# Editing a minibinder against a Cytophagales phosphohydrolase

The surface this binder covers is mostly helical, a patch where aromatic side chains sit among polar and charged ones. It belongs to a metal dependent phosphohydrolase from Cytophagales, and the binder is a helical minibinder of 63 residues.

Target sequence: MNFQKAKAYAITRLQQELPENLYYHGLHHTLDVCQSIEKLAIREHVQAEDLVILRTAGLYHDIGFVEQYQCNEPIACRIVRESLPYFDYTSTQIDIICKIILSTQIPQRPHTHLEMIMCDADLDYLGRDDFFEISRTLLKEWIEFGIINSTQEWNRKQISFFQQHHYYTLTARNLREPLKLKHLHELQRVLTS

Starting binder: KPTPAEEFAEMLREIVASMSAEDREALKRFLRKERKKNKRRGDRAIAAFVTIVLVYLDEYDQQ

Backbone model:
Amino acid sequence: MNFQKAKAYAITRLQQELPENLYYHGLHHTLDVCQSIEKLAIREHVQAEDLVILRTAGLYHDIGFVEQYQCNEPIACRIVRESLPYFDYTSTQIDIICKIILSTQIPQRPHTHLEMIMCDADLDYLGRDDFFEISRTLLKEWIEFGIINSTQEWNRKQISFFQQHHYYTLTARNLREPLKLKHLHELQRVLTS
Amino acid sequence: KPTPAEEFAEMLREIVASMSAEDREALKRFLRKERKKNKRRGDRAIAAFVTIVLVYLDEYDQQ
Repeated sequence: MNFQKAKAYAITRLQQELPENLYYHGLHHTLDVCQSIEKLAIREHVQAEDLVILRTAGLYHDIGFVEQYQCNEPIACRIVRESLPYFDYTSTQIDIICKIILSTQIPQRPHTHLEMIMCDADLDYLGRDDFFEISRTLLKEWIEFGIINSTQEWNRKQISFFQQHHYYTLTARNLREPLKLKHLHELQRVLTS
Repeated sequence: KPTPAEEFAEMLREIVASMSAEDREALKRFLRKERKKNKRRGDRAIAAFVTIVLVYLDEYDQQ
């Protein structure tokens, strides 16, 4: 696996080809998720080859947004299969990476430890101090793409999402669940006001 | 038995290593122009492939 070339390719595609109106799903989101992966992977004892697989999945997980907003994860997998063979990834490694990427599709359905780490990294922000700042970018993006029609609809969807979401790894539960719960209570207060 | 992608990657490593620095820089300038042109035309597959070649050229010159 030539991770350095795979990374250069993904970052170049994300910089050059993402629509300008992706306020949440920009390059900054991919990089933020990659930072969360590093933190979780160390504490979850992810080993050398699996760490490269997970890092690659993080860089590529939203690359499908260069083509399409809806159902972007299958498109990310197509891009992975078209690019990573040129960077010394095997078909087995590529299959694992694609399964990790597909597990992030909402509702999340991870089955392996690497898939659980990726899912927790992708939603790390729910339990962080910057949650409301990041959440506003997703609201702006959803308005732009016609996904919601009102802030009341947004608030209801956010509360429902928080109530259904659970972190999969012990690390993410310990690190992020307390503040995530505080955010849920804040969202519920706003709805009832 | 190597895949077509593995064969191409090996050929590309050999070609890039055999070029002068001036020839690599000239090719990178040409490929960046071609990528921009193909992106404007919506030719994603061509732009994506040009990006693979540029990754090999840029990484060679940074070592």

The binder's third helix lies against the target's K5, Y9, T12, Y86 and F87. Its first helix reaches P85, Y86 and D88, and its second meets Q16 and E17. All structures and outcomes here are computed from models of the interface, not measured. Each variant is compared with the baseline, the best design up to that point, and every edit is made in the binder.

## A48->V

A48, in helix 3, only grazes the target's Y9 and R13. With valine here, the design ranks better and becomes the baseline.

V48 keeps those light contacts and also reaches the target's E82, so it may fill a little spare room. Elsewhere, binder E59 gains a salt bridge to target K5, while binder F49 loses touch with target Y86.

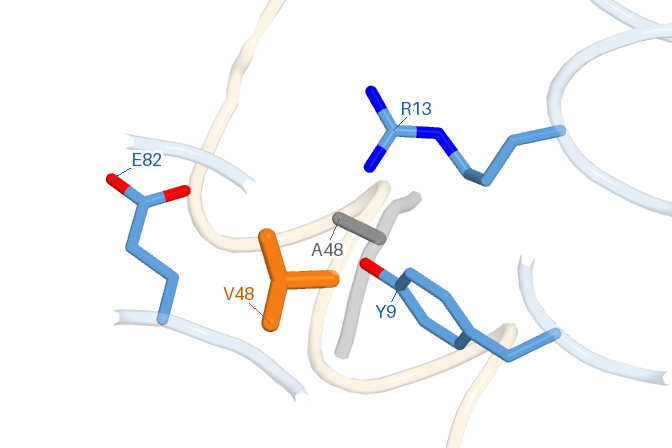
A48->V beside the target's Y9, R13 and E82, with the old side chain in gray, the new one in orange and target residues in blue. In every panel, a dashed line is a polar contact in that particular model; a bond that most other predictions lack is treated as absent in the text.

## R35->Q and V48->T

R35, in helix 2, rests against the target's Q16, while V48 brushes Y9, R13 and E82. The pair of edits comes out behind in the prediction.

T48 has the same neighbors as valine, but Q35 only skims the target's T12 and Q16. The loss of arginine's reach could matter, though neither edit is tested alone.

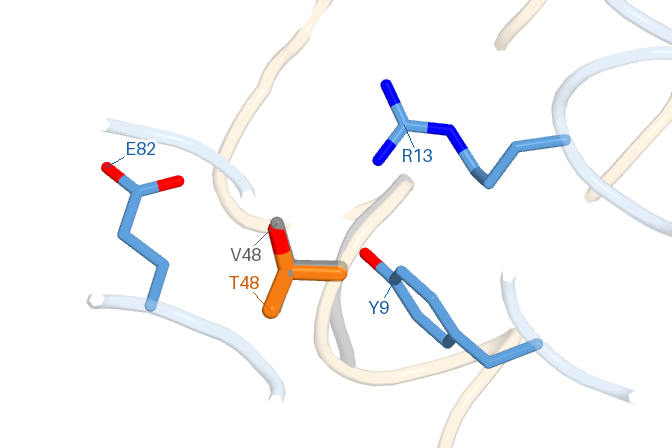
V48->T with the target's Y9, R13 and E82.

## A9->R

A9, in helix 1, lightly touches the target's Y86. The calculation disfavors arginine in its place.

Yet R9 lies against the target's Y86, hydrogen bonds to the backbone of P85 and forms a salt bridge with D88. These attractive-looking contacts do not explain the result.

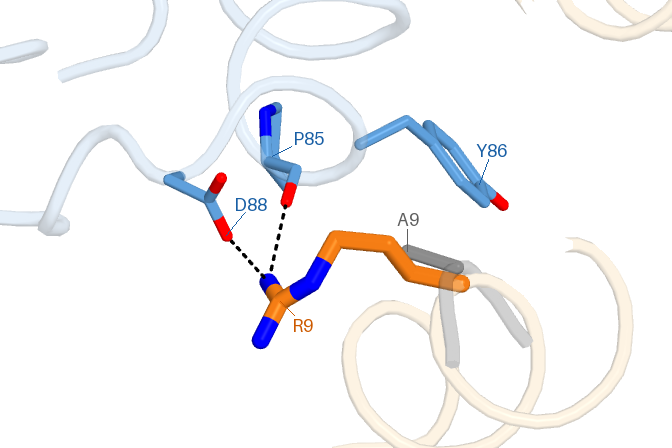
A9->R with the target's P85, Y86 and D88.

## T51->L

T51 sits in helix 3 against the target's Y9, T12 and R13. Leucine is predicted to impair binding severely.

The model cannot place this variant with confidence, so there are no reliable contacts to read. The larger side chain may be hard to accommodate with the rest of this interface unchanged.

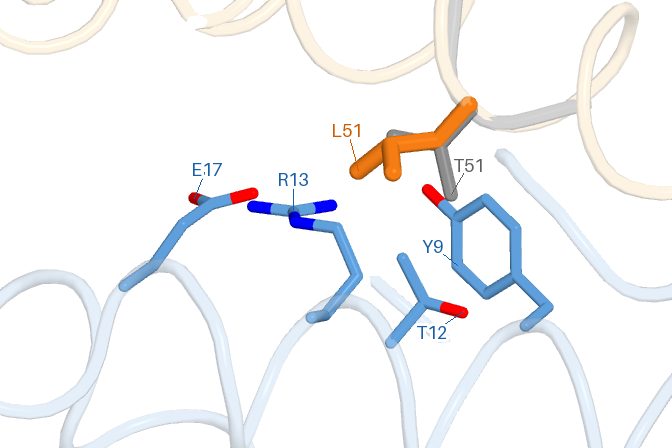
T51->L overlaid on the baseline's pose, with the target's Y9, T12, R13 and E17.

## A5->D

A5, early in helix 1, nestles against the target's P85 and Y86. The aspartate variant ranks far worse.

D5 keeps both neighbors and even hydrogen bonds to Y86. A carboxylate pressed against proline and an aromatic ring probably gives up more favorable contact with water than that bond repays.

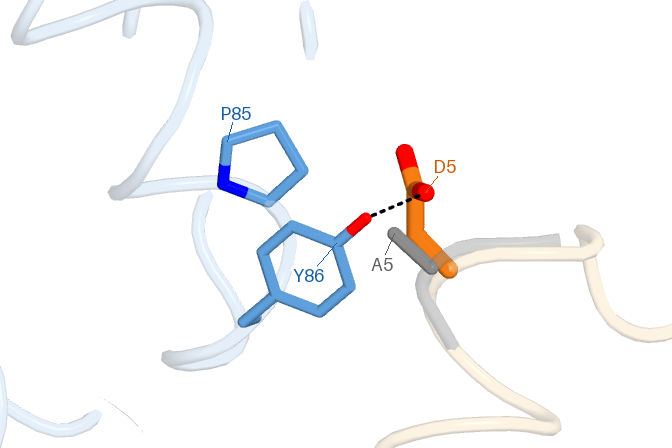
A5->D with the target's P85 and Y86.

## T51->L, Y56->H and E59->A

These edits all fall in helix 3. T51 contacts the target's Y9, T12 and R13; Y56 lies against K5 and F87 and hydrogen bonds to the backbone of Y86; and E59 forms a salt bridge with K5. Together the edits are predicted to improve binding, and all are carried forward.

L51 takes over threonine's neighbors. H56 preserves the backbone hydrogen bond and also settles against Y86, while A59 still touches K5 without the salt bridge. Binder R35 now hydrogen bonds to target Q16 and pairs with E17.

The leucine that fared so poorly alone is accepted in this company. Smaller residues at 56 and 59 may let the helix seat itself differently, but the credit belongs to the set.

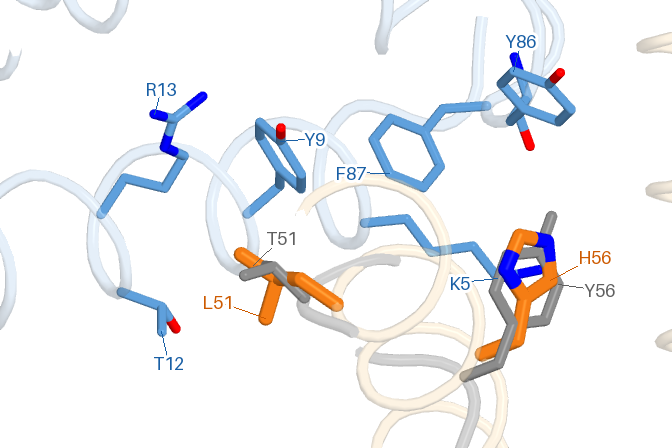
Y56->H and T51->L with the target's K5, Y9, T12, R13, Y86 and F87.

## A5->W and V48->Q

A5 lies against the target's P85 and Y86, and V48 is at the fringe of Y9, R13 and E82. This variant ranks worse.

W5 finds no new partners for all its bulk, and Q48 leans only on the target's R13. Either larger side chain could be the poorer fit.

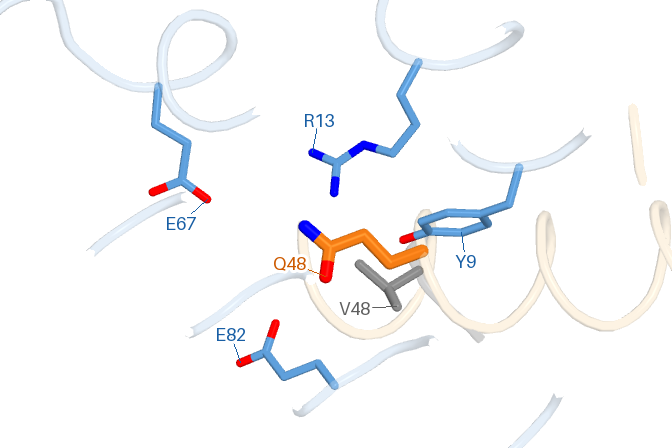
V48->Q with the target's Y9, R13, E67 and E82.

## A5->D

In the current baseline, A5 still contacts the target's P85 and Y86. Aspartate comes out far behind in the prediction.

No dependable pose emerges this time, which is consistent with a charge being unwelcome against these rings.

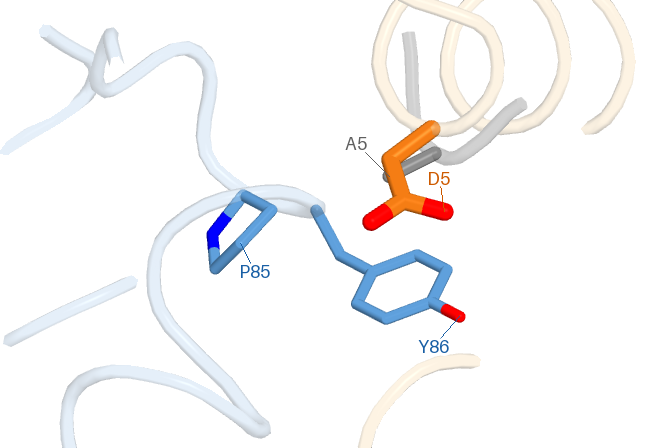
A5->D overlaid on the baseline's pose, with the target's P85 and Y86.

## F8->W and L51->I

F8, in helix 1, rests on the target's Y86, and L51 covers Y9, T12 and R13. The calculation strongly disfavors this combination.

The binder's placement becomes uncertain. Both replacements are hydrophobic, so shape may be the issue: tryptophan is larger, and isoleucine branches closer to the backbone. Their effects cannot be separated.

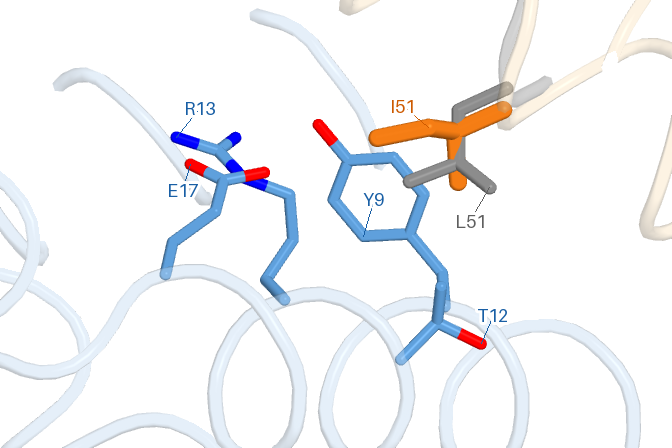
L51->I with the target's Y9, T12, R13 and E17.

## R13->K and R44->H

The binder's R13 forms a salt bridge with target D88 and sits near the like-charged K5. Its R44, in helix 3, pairs with target E67 and lies close to R78. The edits are predicted to diminish binding.

K13 retains the bridge to D88, whereas H44 has no consistent partner. Losing the link to E67 is a plausible cause, although that edit is not isolated.

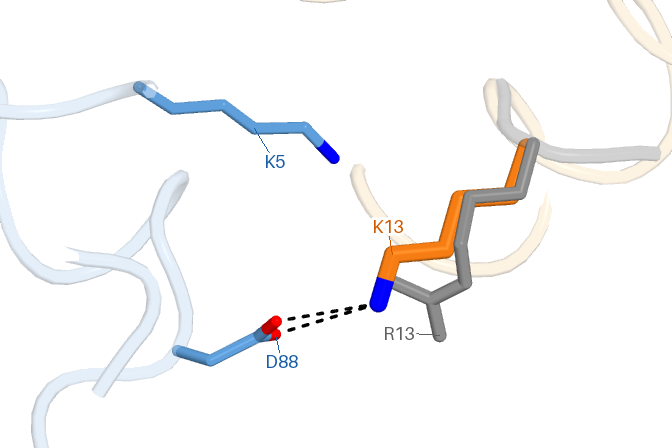
The binder's R13->K with the target's K5 and D88.

## F8->Y, R35->Q and R44->K

Each binder helix receives an edit. F8 contacts the target's Y86, R35 bonds with Q16 and E17, and R44 pairs with E67. The resulting design ranks far worse.

Its pose is too uncertain to interpret. Although the substitutions look modest, they disturb separate parts of the interface at once, and no single one can be blamed.

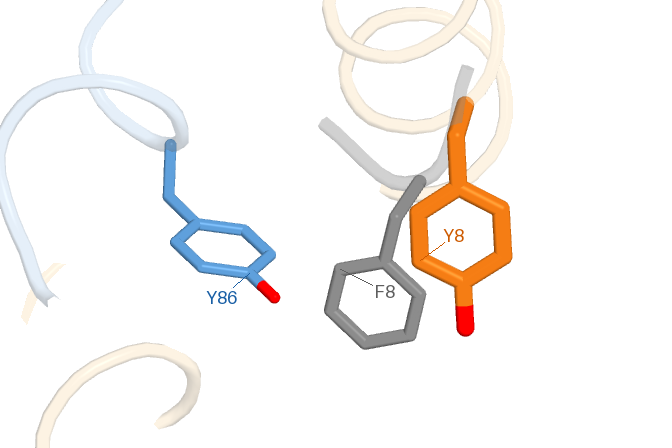
F8->Y overlaid on the baseline's pose, with the target's Y86.

## R13->Q and V48->I

Binder R13 pairs with target D88 near K5, while V48 grazes the target's Y9, R13 and E82. The ranking is essentially unchanged, so the baseline stays.

I48 has the same light contacts as valine, and Q13 only brushes K5 and D88. The lost salt bridge may be dispensable, or it may be offset by relief from repulsion with K5 or by the isoleucine.

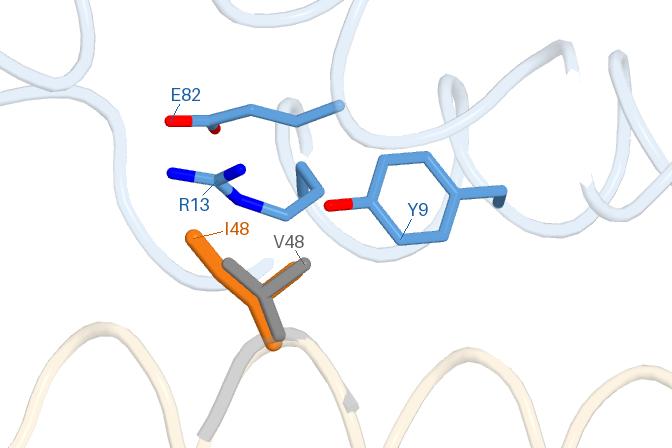
V48->I with the target's Y9, R13 and E82.

## E6->Q, R44->Q and L51->N

E6, in helix 1, just reaches the target's P85. R44 pairs with E67, and L51 lies across Y9, T12 and R13. A large loss of binding is predicted for these edits.

The model finds no trustworthy arrangement. Removing the charge at 44 or putting a polar amide against the target's Y9 could each be costly, and E6->Q may contribute too.

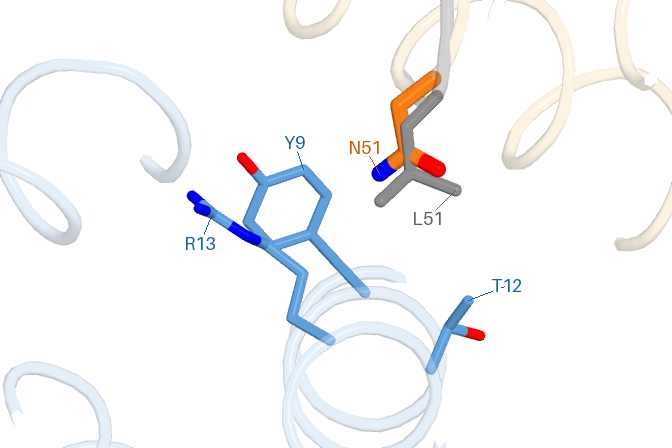
L51->N overlaid on the baseline's pose, with the target's Y9, T12 and R13.

## L51->H

Here the only edit is to L51, which contacts the target's Y9, T12 and R13. Histidine comes out far behind in the prediction.

The variant cannot be docked with confidence. A flat, polar ring probably fits poorly into a space that seems sensitive to both side-chain shape and the surrounding residues.

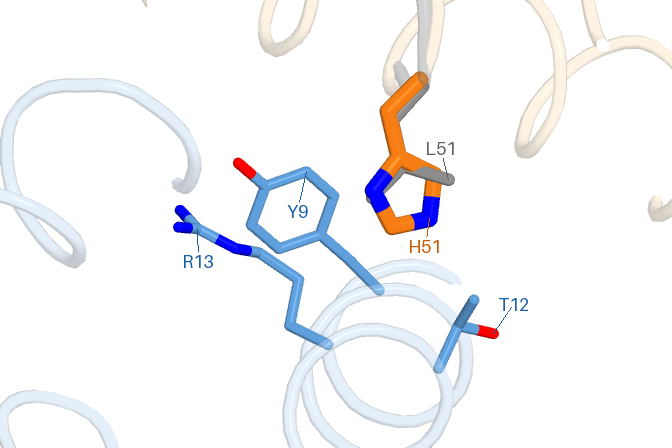
L51->H with the target's Y9, T12 and R13.

## A9->R and V50->A

A9 now sits against the target's Y86, while V50, in helix 3, has no lasting contact with the target. The variant ranks about level with the baseline and is not kept.

R9 contacts Y86 and forms a salt bridge with D88, but the binder's R13 loses its own bridge to D88, so one arginine may simply replace the other. A50 stays clear of the target, and binder H56 gains a hydrogen bond to target K5.

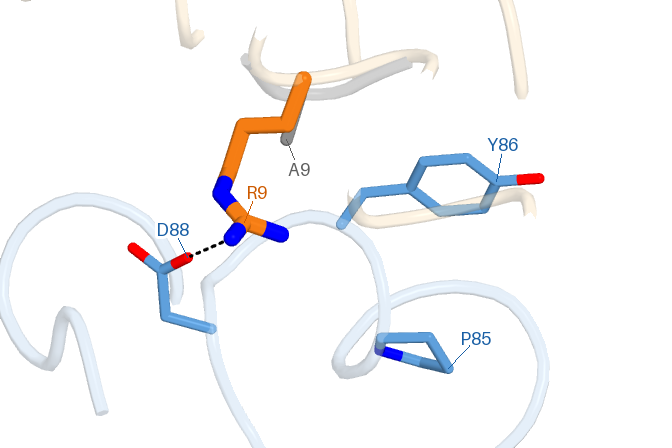
A9->R with the target's P85, Y86 and D88.

## F8->L, V55->Q and A59->Y

F8 meets the target's Y86. In helix 3, V55 is tucked among K5, A8, Y9 and F87, and A59 touches K5. These edits are heavily disfavored by the calculation.

No reliable complex is obtained. A polar glutamine in valine's largely nonpolar niche is one suspect, but so are the lost ring at 8 and the added bulk at 59.

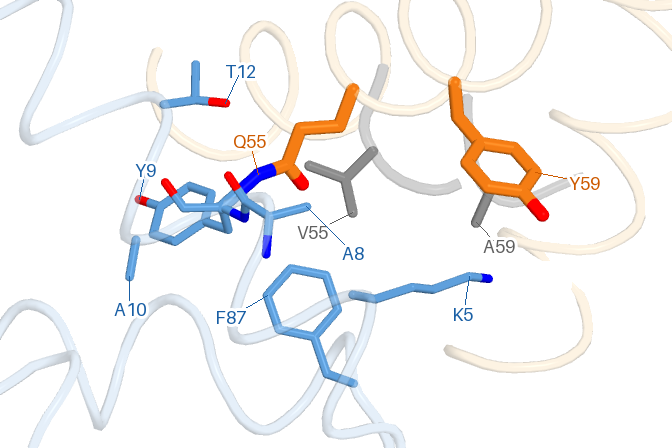
V55->Q and A59->Y with the target's K5, A8, Y9, A10, T12 and F87.

## K39->L and V48->N

K39, in helix 2, lies against the target's E17, and V48 skims Y9, R13 and E82. The pair is predicted to boost binding and gives the new baseline.

L39 keeps the contact with E17, while N48 hydrogen bonds to the target's R13. Binder R44 also no longer sits near the like-charged target R78. A short amide may be well placed to accept a bond from arginine, though the leucine could share or supply the gain.

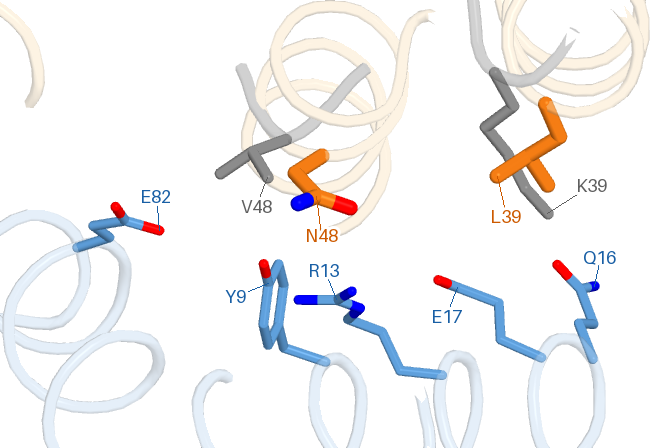
V48->N and K39->L with the target's Y9, R13, Q16, E17 and E82.

## A5->D

A5 remains seated against the target's P85 and Y86. With aspartate, the design ranks far worse.

The binder adopts a different pose, in which D5 only grazes the target's Q35 and K39. Leaving the original spot again suggests that it accommodates a carboxylate poorly.

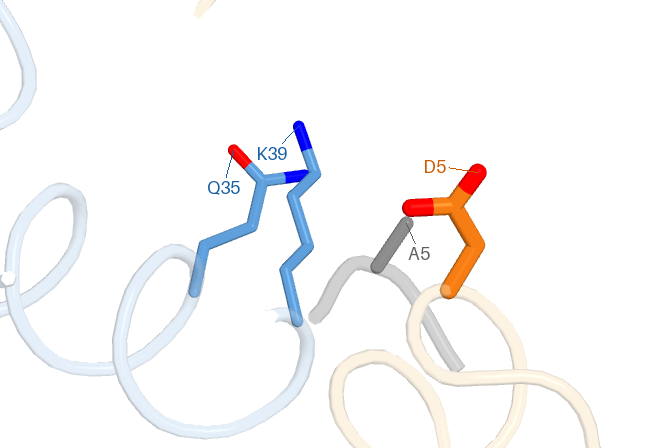
A5->D with the baseline binder overlaid on the variant's pose, beside the target's Q35 and K39.

## The final design

The best design overall is the one from the K39->L and V48->N variant. Relative to the start it carries K39->L, A48->N, T51->L, Y56->H and E59->A. It ranks far better than the starting binder, and its predicted interface is confident.

Final binder: KPTPAEEFAEMLREIVASMSAEDREALKRFLRKERKKNLRRGDRAIANFVLIVLVHLDAYDQQ

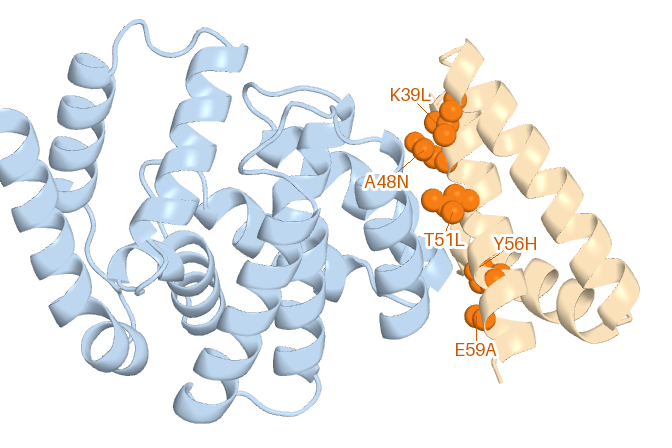
The final complex, with the target in pale blue, the binder in pale orange and side chains that differ from the start as orange spheres.

## What this target wants from a binder

The predictions favor a well-fitted, mostly nonpolar face on helix 3. Binder L51, I52 and V55 cover the target's Y9, with I52 and V55 also reaching F87. Leucine at 51 is favored in the company of H56 and A59, where the histidine hydrogen bonds to the target's K5 and the backbone of Y86. The binder's A5, F8, A9 and F49 gather around Y86, and the calculations support keeping position 5 small and uncharged and position 8 as phenylalanine.

Around this center, the favored design has arginine at 35 for the target's Q16 and E17, arginine at 44 beside E67, and asparagine at 48 for R13, introduced with leucine at 39. Every variant replacing F8, R35 or R44 ranks lower, though each carries other edits too.

The predictions argue most clearly against aspartate at 5, histidine at 51, and leucine at 51 without its accompanying edits. They also caution against polar amides at 51 or 55, and show no reward for adding an arginine at 9 to pair with the target's D88.